Side-chain requirements of a minibinder against the UPF0102 protein C8E83_0779

The target is C8E83_0779, a UPF0102 family protein from Actinomycetes, represented by a sequence that may be one domain of it: MTKSTRSRELGIRGEQEAAEHLERSGFRILARNWRCAEGEIDIVAHEAATGDVVIVEVKTRRGHGAGHPFEAVSREKLSRLRTLATAWSLAHPGVGCRRRIDVVGVTAWPDDSLTVQHLVAVDL

The site is a helical surface with an adjoining strand and loops, mixing charged, polar and hydrophobic residues. The starting design is an 82-residue minibinder: MELSEEDEKALRKLLEEAIEEAKREASDEKTFDSIKEVLRWDYEMFKLNSKGFKSAEELYNYFKRQAEQTMKILRRLKEEEE

The two are predicted to dock like this:
Amino acid sequence: MTKSTRSRELGIRGEQEAAEHLERSGFRILARNWRCAEGEIDIVAHEAATGDVVIVEVKTRRGHGAGHPFEAVSREKLSRLRTLATAWSLAHPGVGCRRRIDVVGVTAWPDDSLTVQHLVAVDL
Amino acid sequence: MELSEEDEKALRKLLEEAIEEAKREASDEKTFDSIKEVLRWDYEMFKLNSKGFKSAEELYNYFKRQAEQTMKILRRLKEEEE
């Protein structure tokens, strides 16, 4: 199995784990890998408790030893994610204007276990 | 940093200008309402998060860029309808 194939498989596992985490946390998945002219959103979800439409960026990595926090999302990346959130809203009128950006980090350990870190409202 | 009253007025004027532009360019009332809500939400969120910016100018320019991207998306969708 090549590095490229292994990386794609890790990304697929990470996104699936993120979606399952969100569903267990009271979110409803509205879309996965949603594409528009401005780019791609990993997951779009709705959080019933707040009424928020949540744009979720999924980051997946391999763990090796003591875990490290996921790096903060840059302001430039947040700007791009907000642009994608706007594209979603304009393509889906009536879903609501309350949008926020969350990051779900998934770490795959050598024993094939996965751990999840959910960073709420990183755009605030 | 904290927004002065003068800086907040400048930011609000930018919001109002963006909403007026969206009103002129949106294909229908539903699309305009969506853009207006997006712009207002972004405005409120950037104000709330003003302490995360180095200066009022940085905050203003960041919101301006977001508003410009919103209008760019609107124009693209309009062109695709034609």
């Amino acid at each position: 199995m090549t590095k490229s194939t292994r990386s794609r498989e890790l990304g697929i596992r990470g996104e699936q784990e993120a979606a399952e985490h969100l569903e267990r946390s009271g979110f409803r998945i509205l879309a996965r890998n949603w594409r528009c002219a401005e780019g791609e959103i990993d997951i779009v979800a709705h959080e019933a408790a707040t009424g928020d439409v949540v744009i979720v960026e999924v980051k997946t990595r391999r763990g090796h030893g003591a875990g490290h926090p996921f790096e903060a999302v840059s302001r430039e990346k947040l700007s791009r994610l907000r642009t994608l959130a706007t594209a979603w809203s304009l393509a889906h009128p009536g879903v609501g204007c309350r949008r926020r950006i969350d990051v779900v980090g998934v770490t795959a350990w050598p024993d094939d276990s996965l751990t999840v870190q959910h960073l709420v409202a990183v755009d605030l | 940093m904290e927004l002065s009253e003068e800086d907040e007025k400048a930011l609000r004027k930018l919001l109002e200008e963006a909403i007026e532009e969206a009103k002129r360019e949106a294909s229908d009332e539903k699309t305009f309402d969506s853009i207006k809500e997006v712009l207002r939400w972004d405005y409120e969120m950037f104000k709330l998060n003003s302490k995360g910016f180095k200066s009022a100018e940085e905050l203003y320019n960041y919101f301006k860029r977001q508003a410009e991207q919103t209008m760019k998306i609107l124009r693209r969708l309009k062109e695709e309808e034609e």

The binder's second helix lies against target Leu90, Pro93, Cys97, Arg98, Arg99 and Leu124, while its third follows the target from Arg75 to Leu90 and reaches Ala37 and Glu38. All structures and binding effects described here are computational predictions, not measurements. Each step mutates one binder residue in the baseline, the best design so far, and a mutation is carried forward only if it improves on that baseline.

The first step, glutamate 37 to phenylalanine, makes the design far less likely to bind, by the model. Glu37, in the second helix, rests against target Cys97, whereas the variant cannot be placed reliably on the target. A rigid ring may be a poor substitute for a flexible, charged side chain beside this loop, but no dependable structure is available to check this.

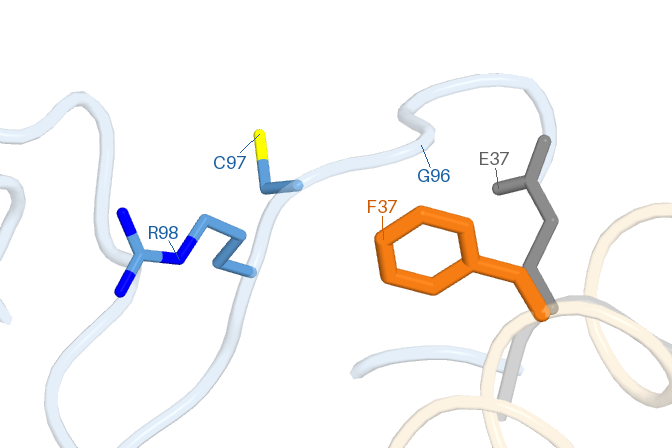
Glutamate 37 to phenylalanine near target Gly96, Cys97 and Arg98, with the old side chain gray, the new one orange and target residues blue. Each close-up shows one of several predicted models, with close polar atoms joined by dashes; only those that persist from model to model count as bonds in the text.

Changing threonine 70 to isoleucine, in the third helix, gives a poorer predicted binder. Thr70 sits against target Thr86, which isoleucine only grazes. Binder Val38 also loses Thr86, and binder Tyr62 loses its hydrogen bond to the backbone of target Arg75, although binder Asp42 gains a salt bridge to target Arg82. The larger side chain seems to unsettle the neighboring contacts.

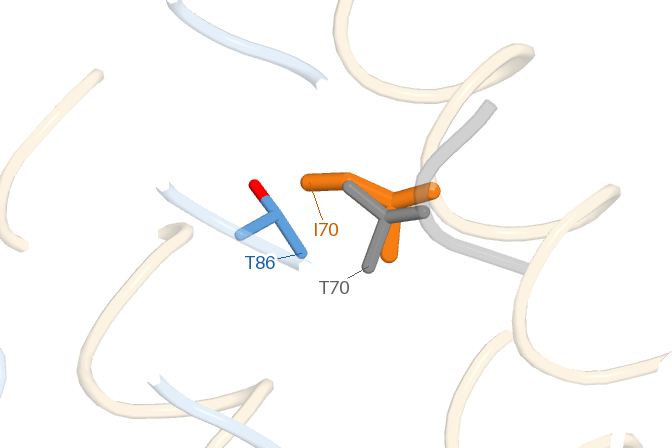
Threonine 70 to isoleucine, with target Thr86.

With arginine 76 to tyrosine, the modelled interface deteriorates sharply. Arg76, late in the third helix, touches target Ala37 and forms a salt bridge with target Glu38. The variant has no reliable bound arrangement, plausibly because a neutral tyrosine cannot pair with that negative charge.

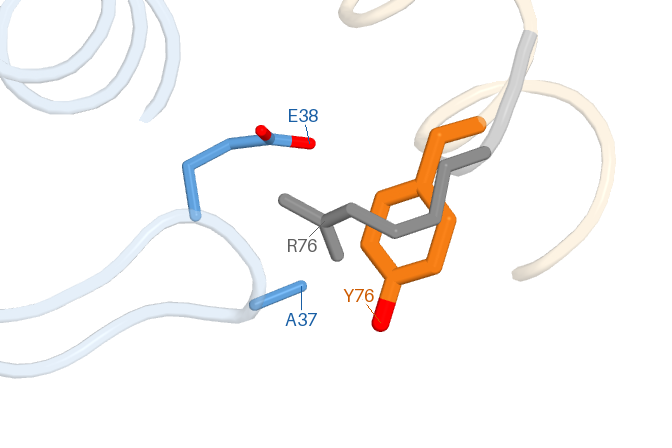
Arginine 76 to tyrosine, with target Ala37 and Glu38.

At the next position, leucine 77 to tyrosine is predicted to boost binding, and Tyr77 enters the baseline. Both side chains lie against target Leu90, and the only change elsewhere is that binder Thr70 leaves target Thr86. The ring may cover the hydrophobic leucine more fully, though the contacts alone do not explain the gain.

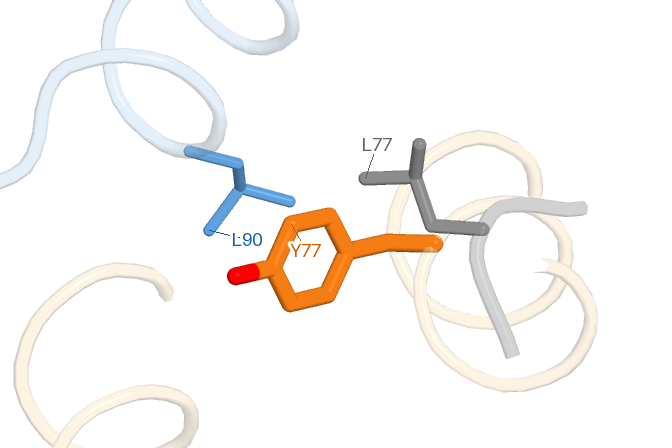
Leucine 77 to tyrosine, with target Leu90.

Valine 38 to leucine yields a much poorer predicted binder. From the second helix, Val38 contacts target Cys97 and Arg99; leucine keeps both and adds Ser89. Binder Thr70 regains target Thr86, and binder Tyr77 bonds to the backbone of target Ala91. However, hydrogen bonds are lost from binder Tyr62 to the target Arg75 backbone and from binder Gln66 to target Thr83, suggesting that the extra bulk shifts the binder.

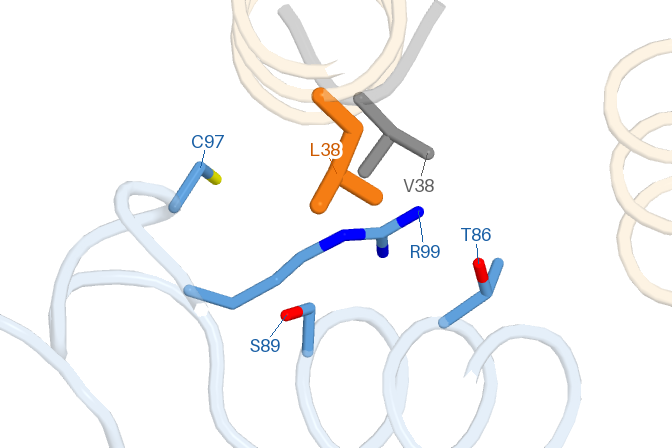
Valine 38 to leucine, with target Thr86, Ser89, Cys97 and Arg99.

Mutating glycine 52 to arginine is predicted to diminish binding greatly. Gly52 ends the second helix, and its backbone hydrogen-bonds to target Arg75. The arginine instead lies against target Leu124 and bonds to its backbone. Binder Phe53, Glu58 and Tyr62 each lose an interaction with Arg75 as well, and new polar links from binder Asp42 and Gln66 to target Arg82 apparently cannot compensate.

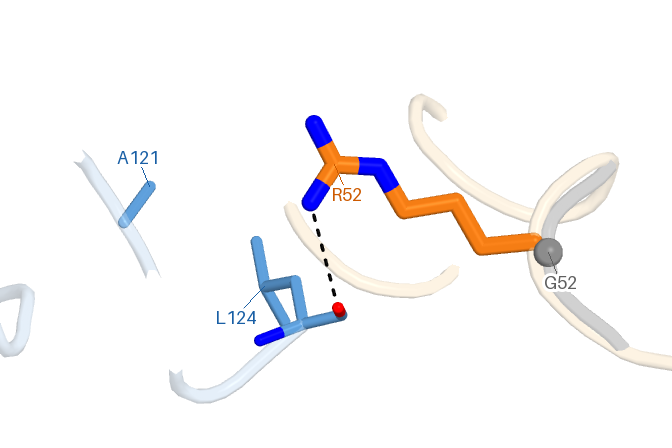
Glycine 52 to arginine, with target Ala121 and Leu124 and the old binder laid onto the new pose.

After aspartate 42 to histidine, the design is much less likely to bind, by the model. Asp42, midway along the second helix, forms a salt bridge with target Arg99. Histidine lacks the negative charge for this pairing, which may be why no convincing complex emerges.

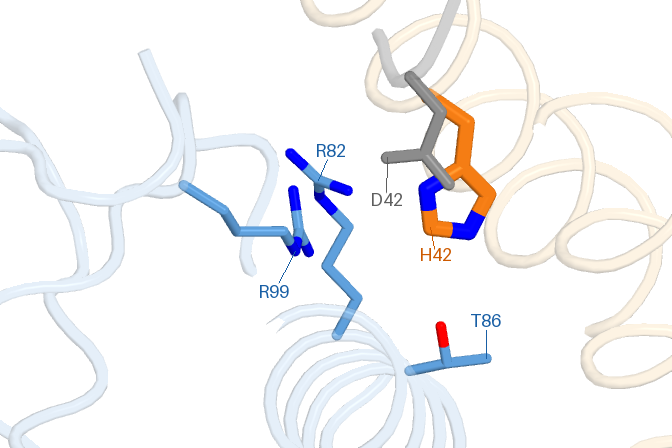
Aspartate 42 to histidine, with target Arg82, Thr86 and Arg99.

The modelled interface improves with serine 34 to valine, which joins Tyr77 in the baseline. Ser34, in the second helix, only brushes target Leu90 and Cys97. Valine settles against both and also reaches target Ser89 and Pro93. A compact hydrophobic side chain probably fills this largely nonpolar corner better than a small hydroxyl-bearing one, and it costs no contacts elsewhere.

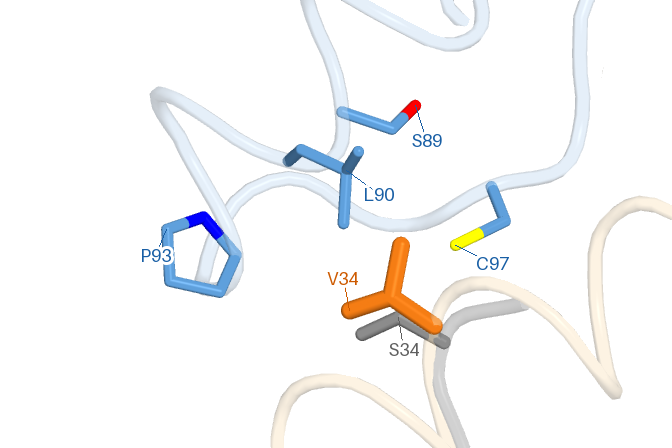
Serine 34 to valine, with target Ser89, Leu90, Pro93 and Cys97.

Aspartate 42 to histidine, repeated with Val34 present, is again predicted to diminish binding severely. The baseline's salt bridge to target Arg99 gives way to a variant with no dependable placement. The extra hydrophobic contact at binder position 34 evidently does not make up for this mutation.

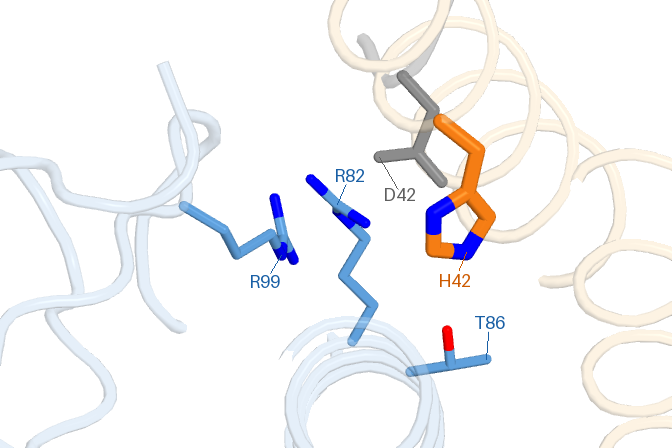
Aspartate 42 to histidine in the Val34 baseline, with target Arg82, Thr86 and Arg99.

Glutamine 66 to threonine makes a poorer predicted binder. From the third helix, Gln66 hydrogen-bonds to target Ser79 and Thr83 and lies against Arg82. Threonine is polar but probably too short, making neither bond and scarcely reaching Arg82. Binder Val38 and Gln69 also lose their contacts with target Thr86 and Thr83, respectively.

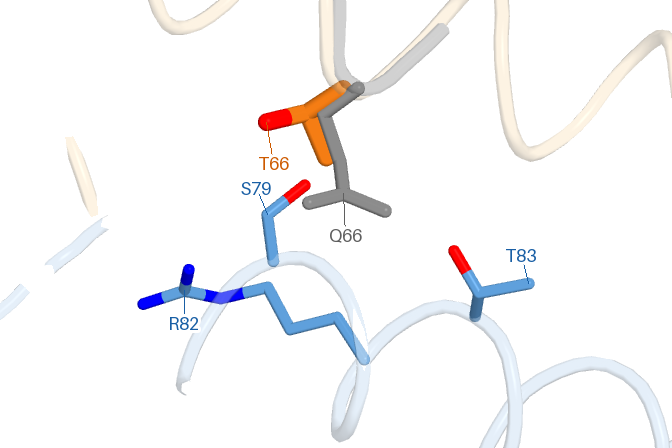
Glutamine 66 to threonine, with target Ser79, Arg82 and Thr83.

When valine 38 to leucine is tried on the present baseline, the modelled interface deteriorates, though less steeply than before. Either residue touches target Thr86, Cys97 and Arg99. With leucine, binder Asp42, Gln69 and Thr70 gain polar links to target Arg82, Ser79 and Arg99, respectively. Yet binder Trp41 loses its hydrogen bond to the Arg99 backbone, and binder Gly52 and Phe53 release target Arg75. In both backgrounds, leucine appears to keep its local contacts at the expense of others.

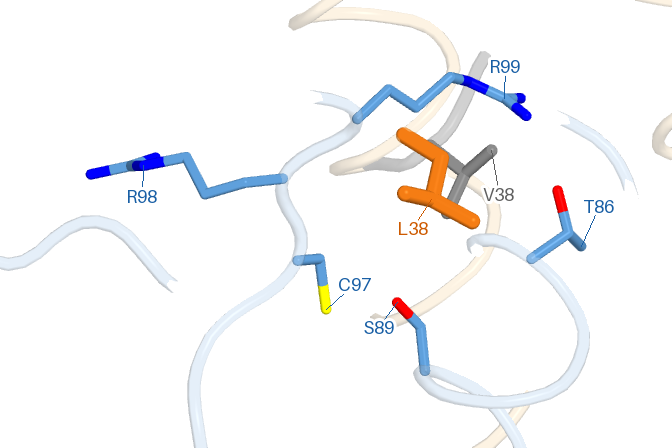
Valine 38 to leucine in the Val34 baseline, with target Thr86, Ser89, Cys97, Arg98 and Arg99.

Replacing glutamine 66 with methionine leaves the design less likely to bind, by the model. Methionine is long enough to touch target Ser79 and Arg82, but it does not reproduce the amide's hydrogen bonds to Ser79 and Thr83. Binder Tyr62 loses its bond to the target Arg75 backbone, and binder Gln69 leaves Thr83. Reach alone therefore seems insufficient here.

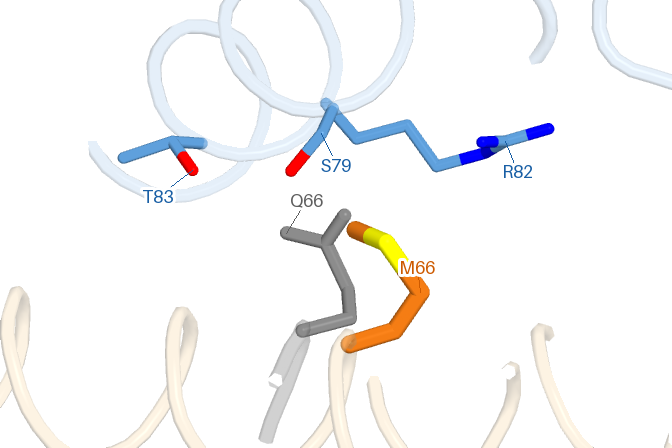
Glutamine 66 to methionine, with target Ser79, Arg82 and Thr83.

Glycine 52 to arginine, now in the presence of Val34, leaves predicted binding essentially unchanged and is not retained. The arginine again touches target Leu124 and bonds to its backbone, but this time the glycine's backbone hydrogen bond to target Arg75 survives. Binder Val38 loses target Thr86, and binder Gln66 its bond to target Thr83. The contrast with the earlier attempt suggests that arginine is tolerated when the hold on Arg75 is preserved.

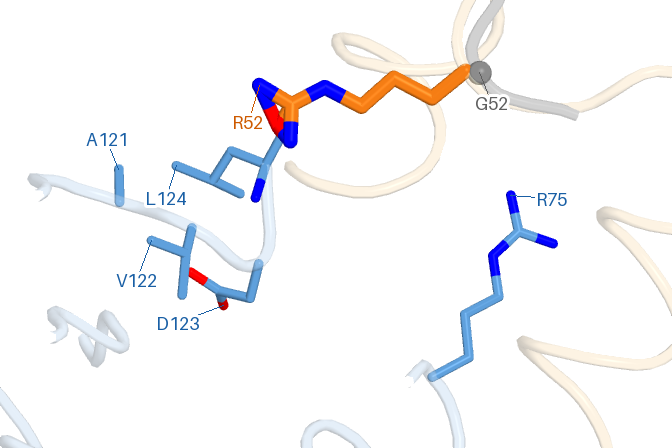
Glycine 52 to arginine in the Val34 baseline, with target Arg75, Ala121, Val122, Asp123 and Leu124.

Aspartate 42 to alanine produces a far poorer predicted binder. Alanine removes the carboxylate that pairs with target Arg99, and the complex can no longer be modelled with confidence. Because alanine is small, crowding by the histidine ring is unlikely to be the whole explanation for the earlier results at this position.

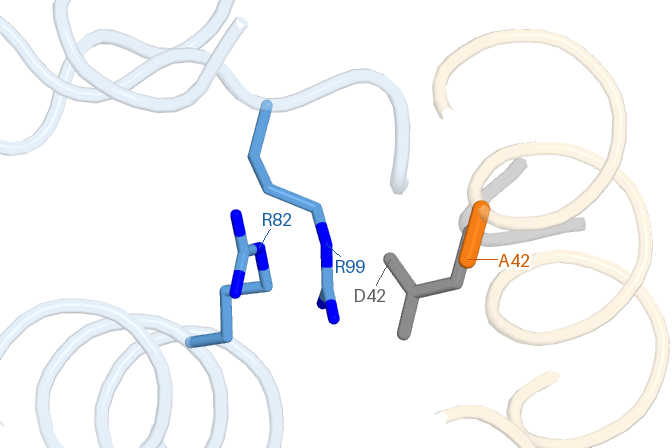
Aspartate 42 to alanine, with target Arg82 and Arg99 and the variant laid onto the earlier design's pose.

On mutation of glutamine 66 to tyrosine, the modelled interface deteriorates greatly. Tyrosine keeps contact with target Arg82 but, like threonine and methionine, bonds to neither Ser79 nor Thr83. Its bulk may add to the disruption, since binder Val38, Phe46 and Gly52 lose target Thr86, Arg82 and Arg75, respectively. New links from binder Asp42 to Arg82 and binder Gln69 to Ser79 do not offset this.

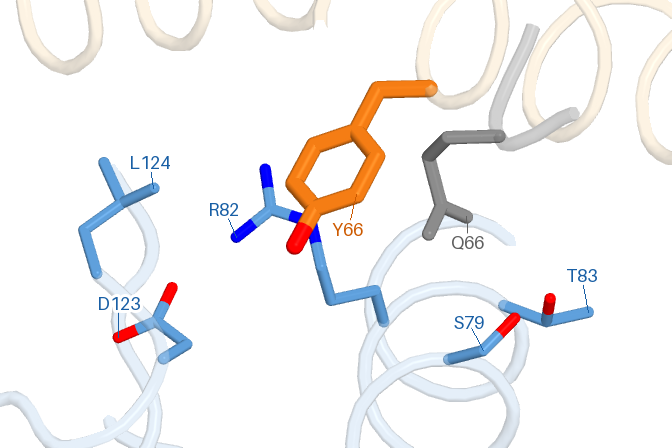
Glutamine 66 to tyrosine, with target Ser79, Arg82, Thr83, Asp123 and Leu124.

Tyrosine 62 to phenylalanine is predicted to diminish binding. Tyr62, in the third helix, lies against target Arg75 and Arg82, hydrogen-bonding to the backbone of the first and also to the second. Phenylalanine retains only its ring contact with Arg75. Since the two residues differ by just a hydroxyl, that group very likely accounts for tyrosine's advantage.

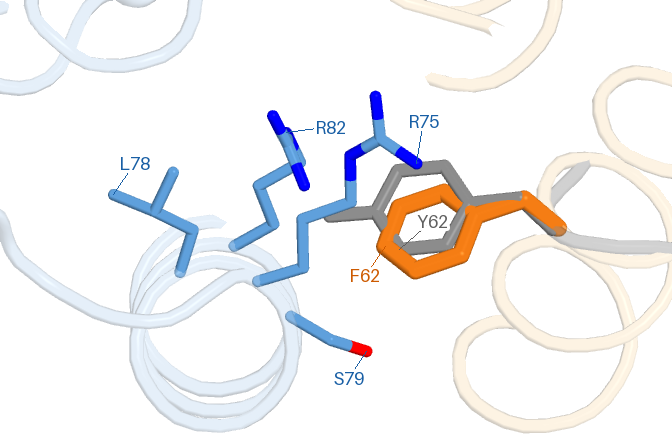
Tyrosine 62 to phenylalanine, with target Arg75, Leu78, Ser79 and Arg82.

With leucine 74 to phenylalanine, the design is about as likely to bind as before, by the model, and the baseline keeps leucine. Either side chain, in the third helix, only skims target Leu90. Binder Tyr77 gains a hydrogen bond to the Leu90 backbone, while binder Tyr62 no longer rests against target Arg82, nor binder Gln69 against target Thr83. The position seems too peripheral for a larger ring to help.

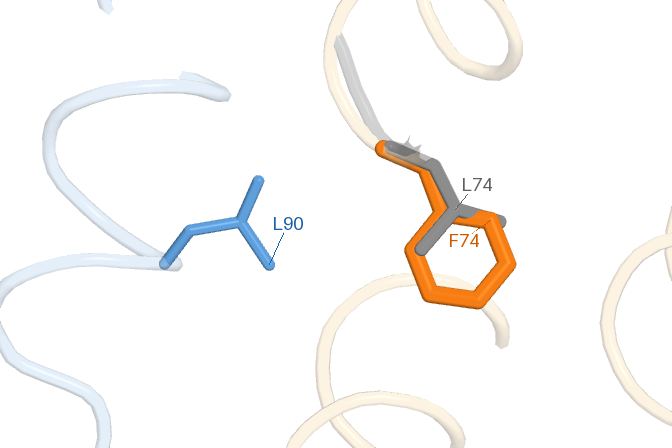
Leucine 74 to phenylalanine, with target Leu90.

Aspartate 42 to valine makes binding far less likely, by the model. Valine is close to aspartate in size but cannot form its salt bridge with target Arg99, and the variant finds no credible position on the target. The same result with histidine, alanine and valine points to the missing negative charge as the common cause.

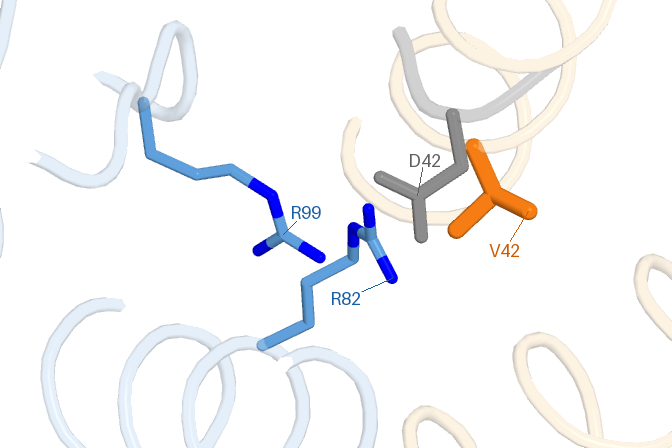
Aspartate 42 to valine, with target Arg82 and Arg99 and the variant laid onto the earlier design's pose.

The best design carries two mutations, leucine 77 to tyrosine and serine 34 to valine. It is a better predicted binder than the starting design, and its interface is modelled with confidence. Its sequence is: MELSEEDEKALRKLLEEAIEEAKREASDEKTFDVIKEVLRWDYEMFKLNSKGFKSAEELYNYFKRQAEQTMKILRRYKEEEE

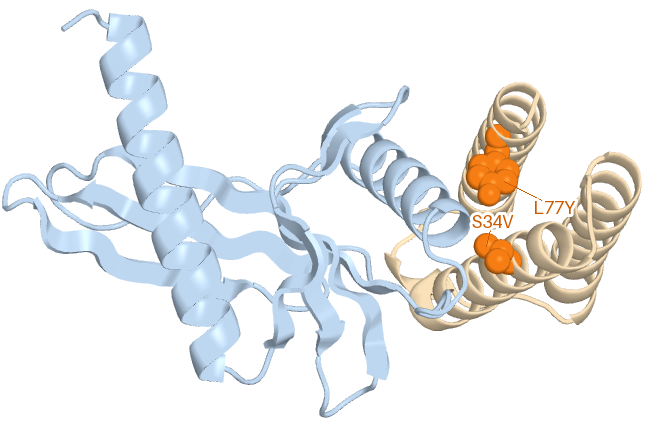
The final complex, with the target pale blue, the binder pale orange and the side chains that differ from the start as orange spheres.

For this target, the predictions favor hydrophobic cover around its Leu90, supplied by a compact valine at binder position 34 and a tyrosine at 77. They also favor complementary charges, with binder Asp42 facing target Arg99 and binder Arg76 facing target Glu38. Along the target's helix, the preferred side chains combine reach with hydrogen bonding: binder Gln66 for target Ser79 and Thr83, and binder Tyr62, hydroxyl included, for target Arg75 and Arg82.

The predictions disfavor removing those charges or hydrogen-bonding groups, enlarging binder Val38 to leucine or Thr70 to isoleucine, and putting phenylalanine at binder position 37. Arginine at 52 and phenylalanine at 74 bring no predicted benefit. Several poorer variants gain contacts while loosening their hold on target Arg75, so the favored additions are those that leave the interactions of binder Gly52, Phe53, Glu58 and Tyr62 with that arginine intact.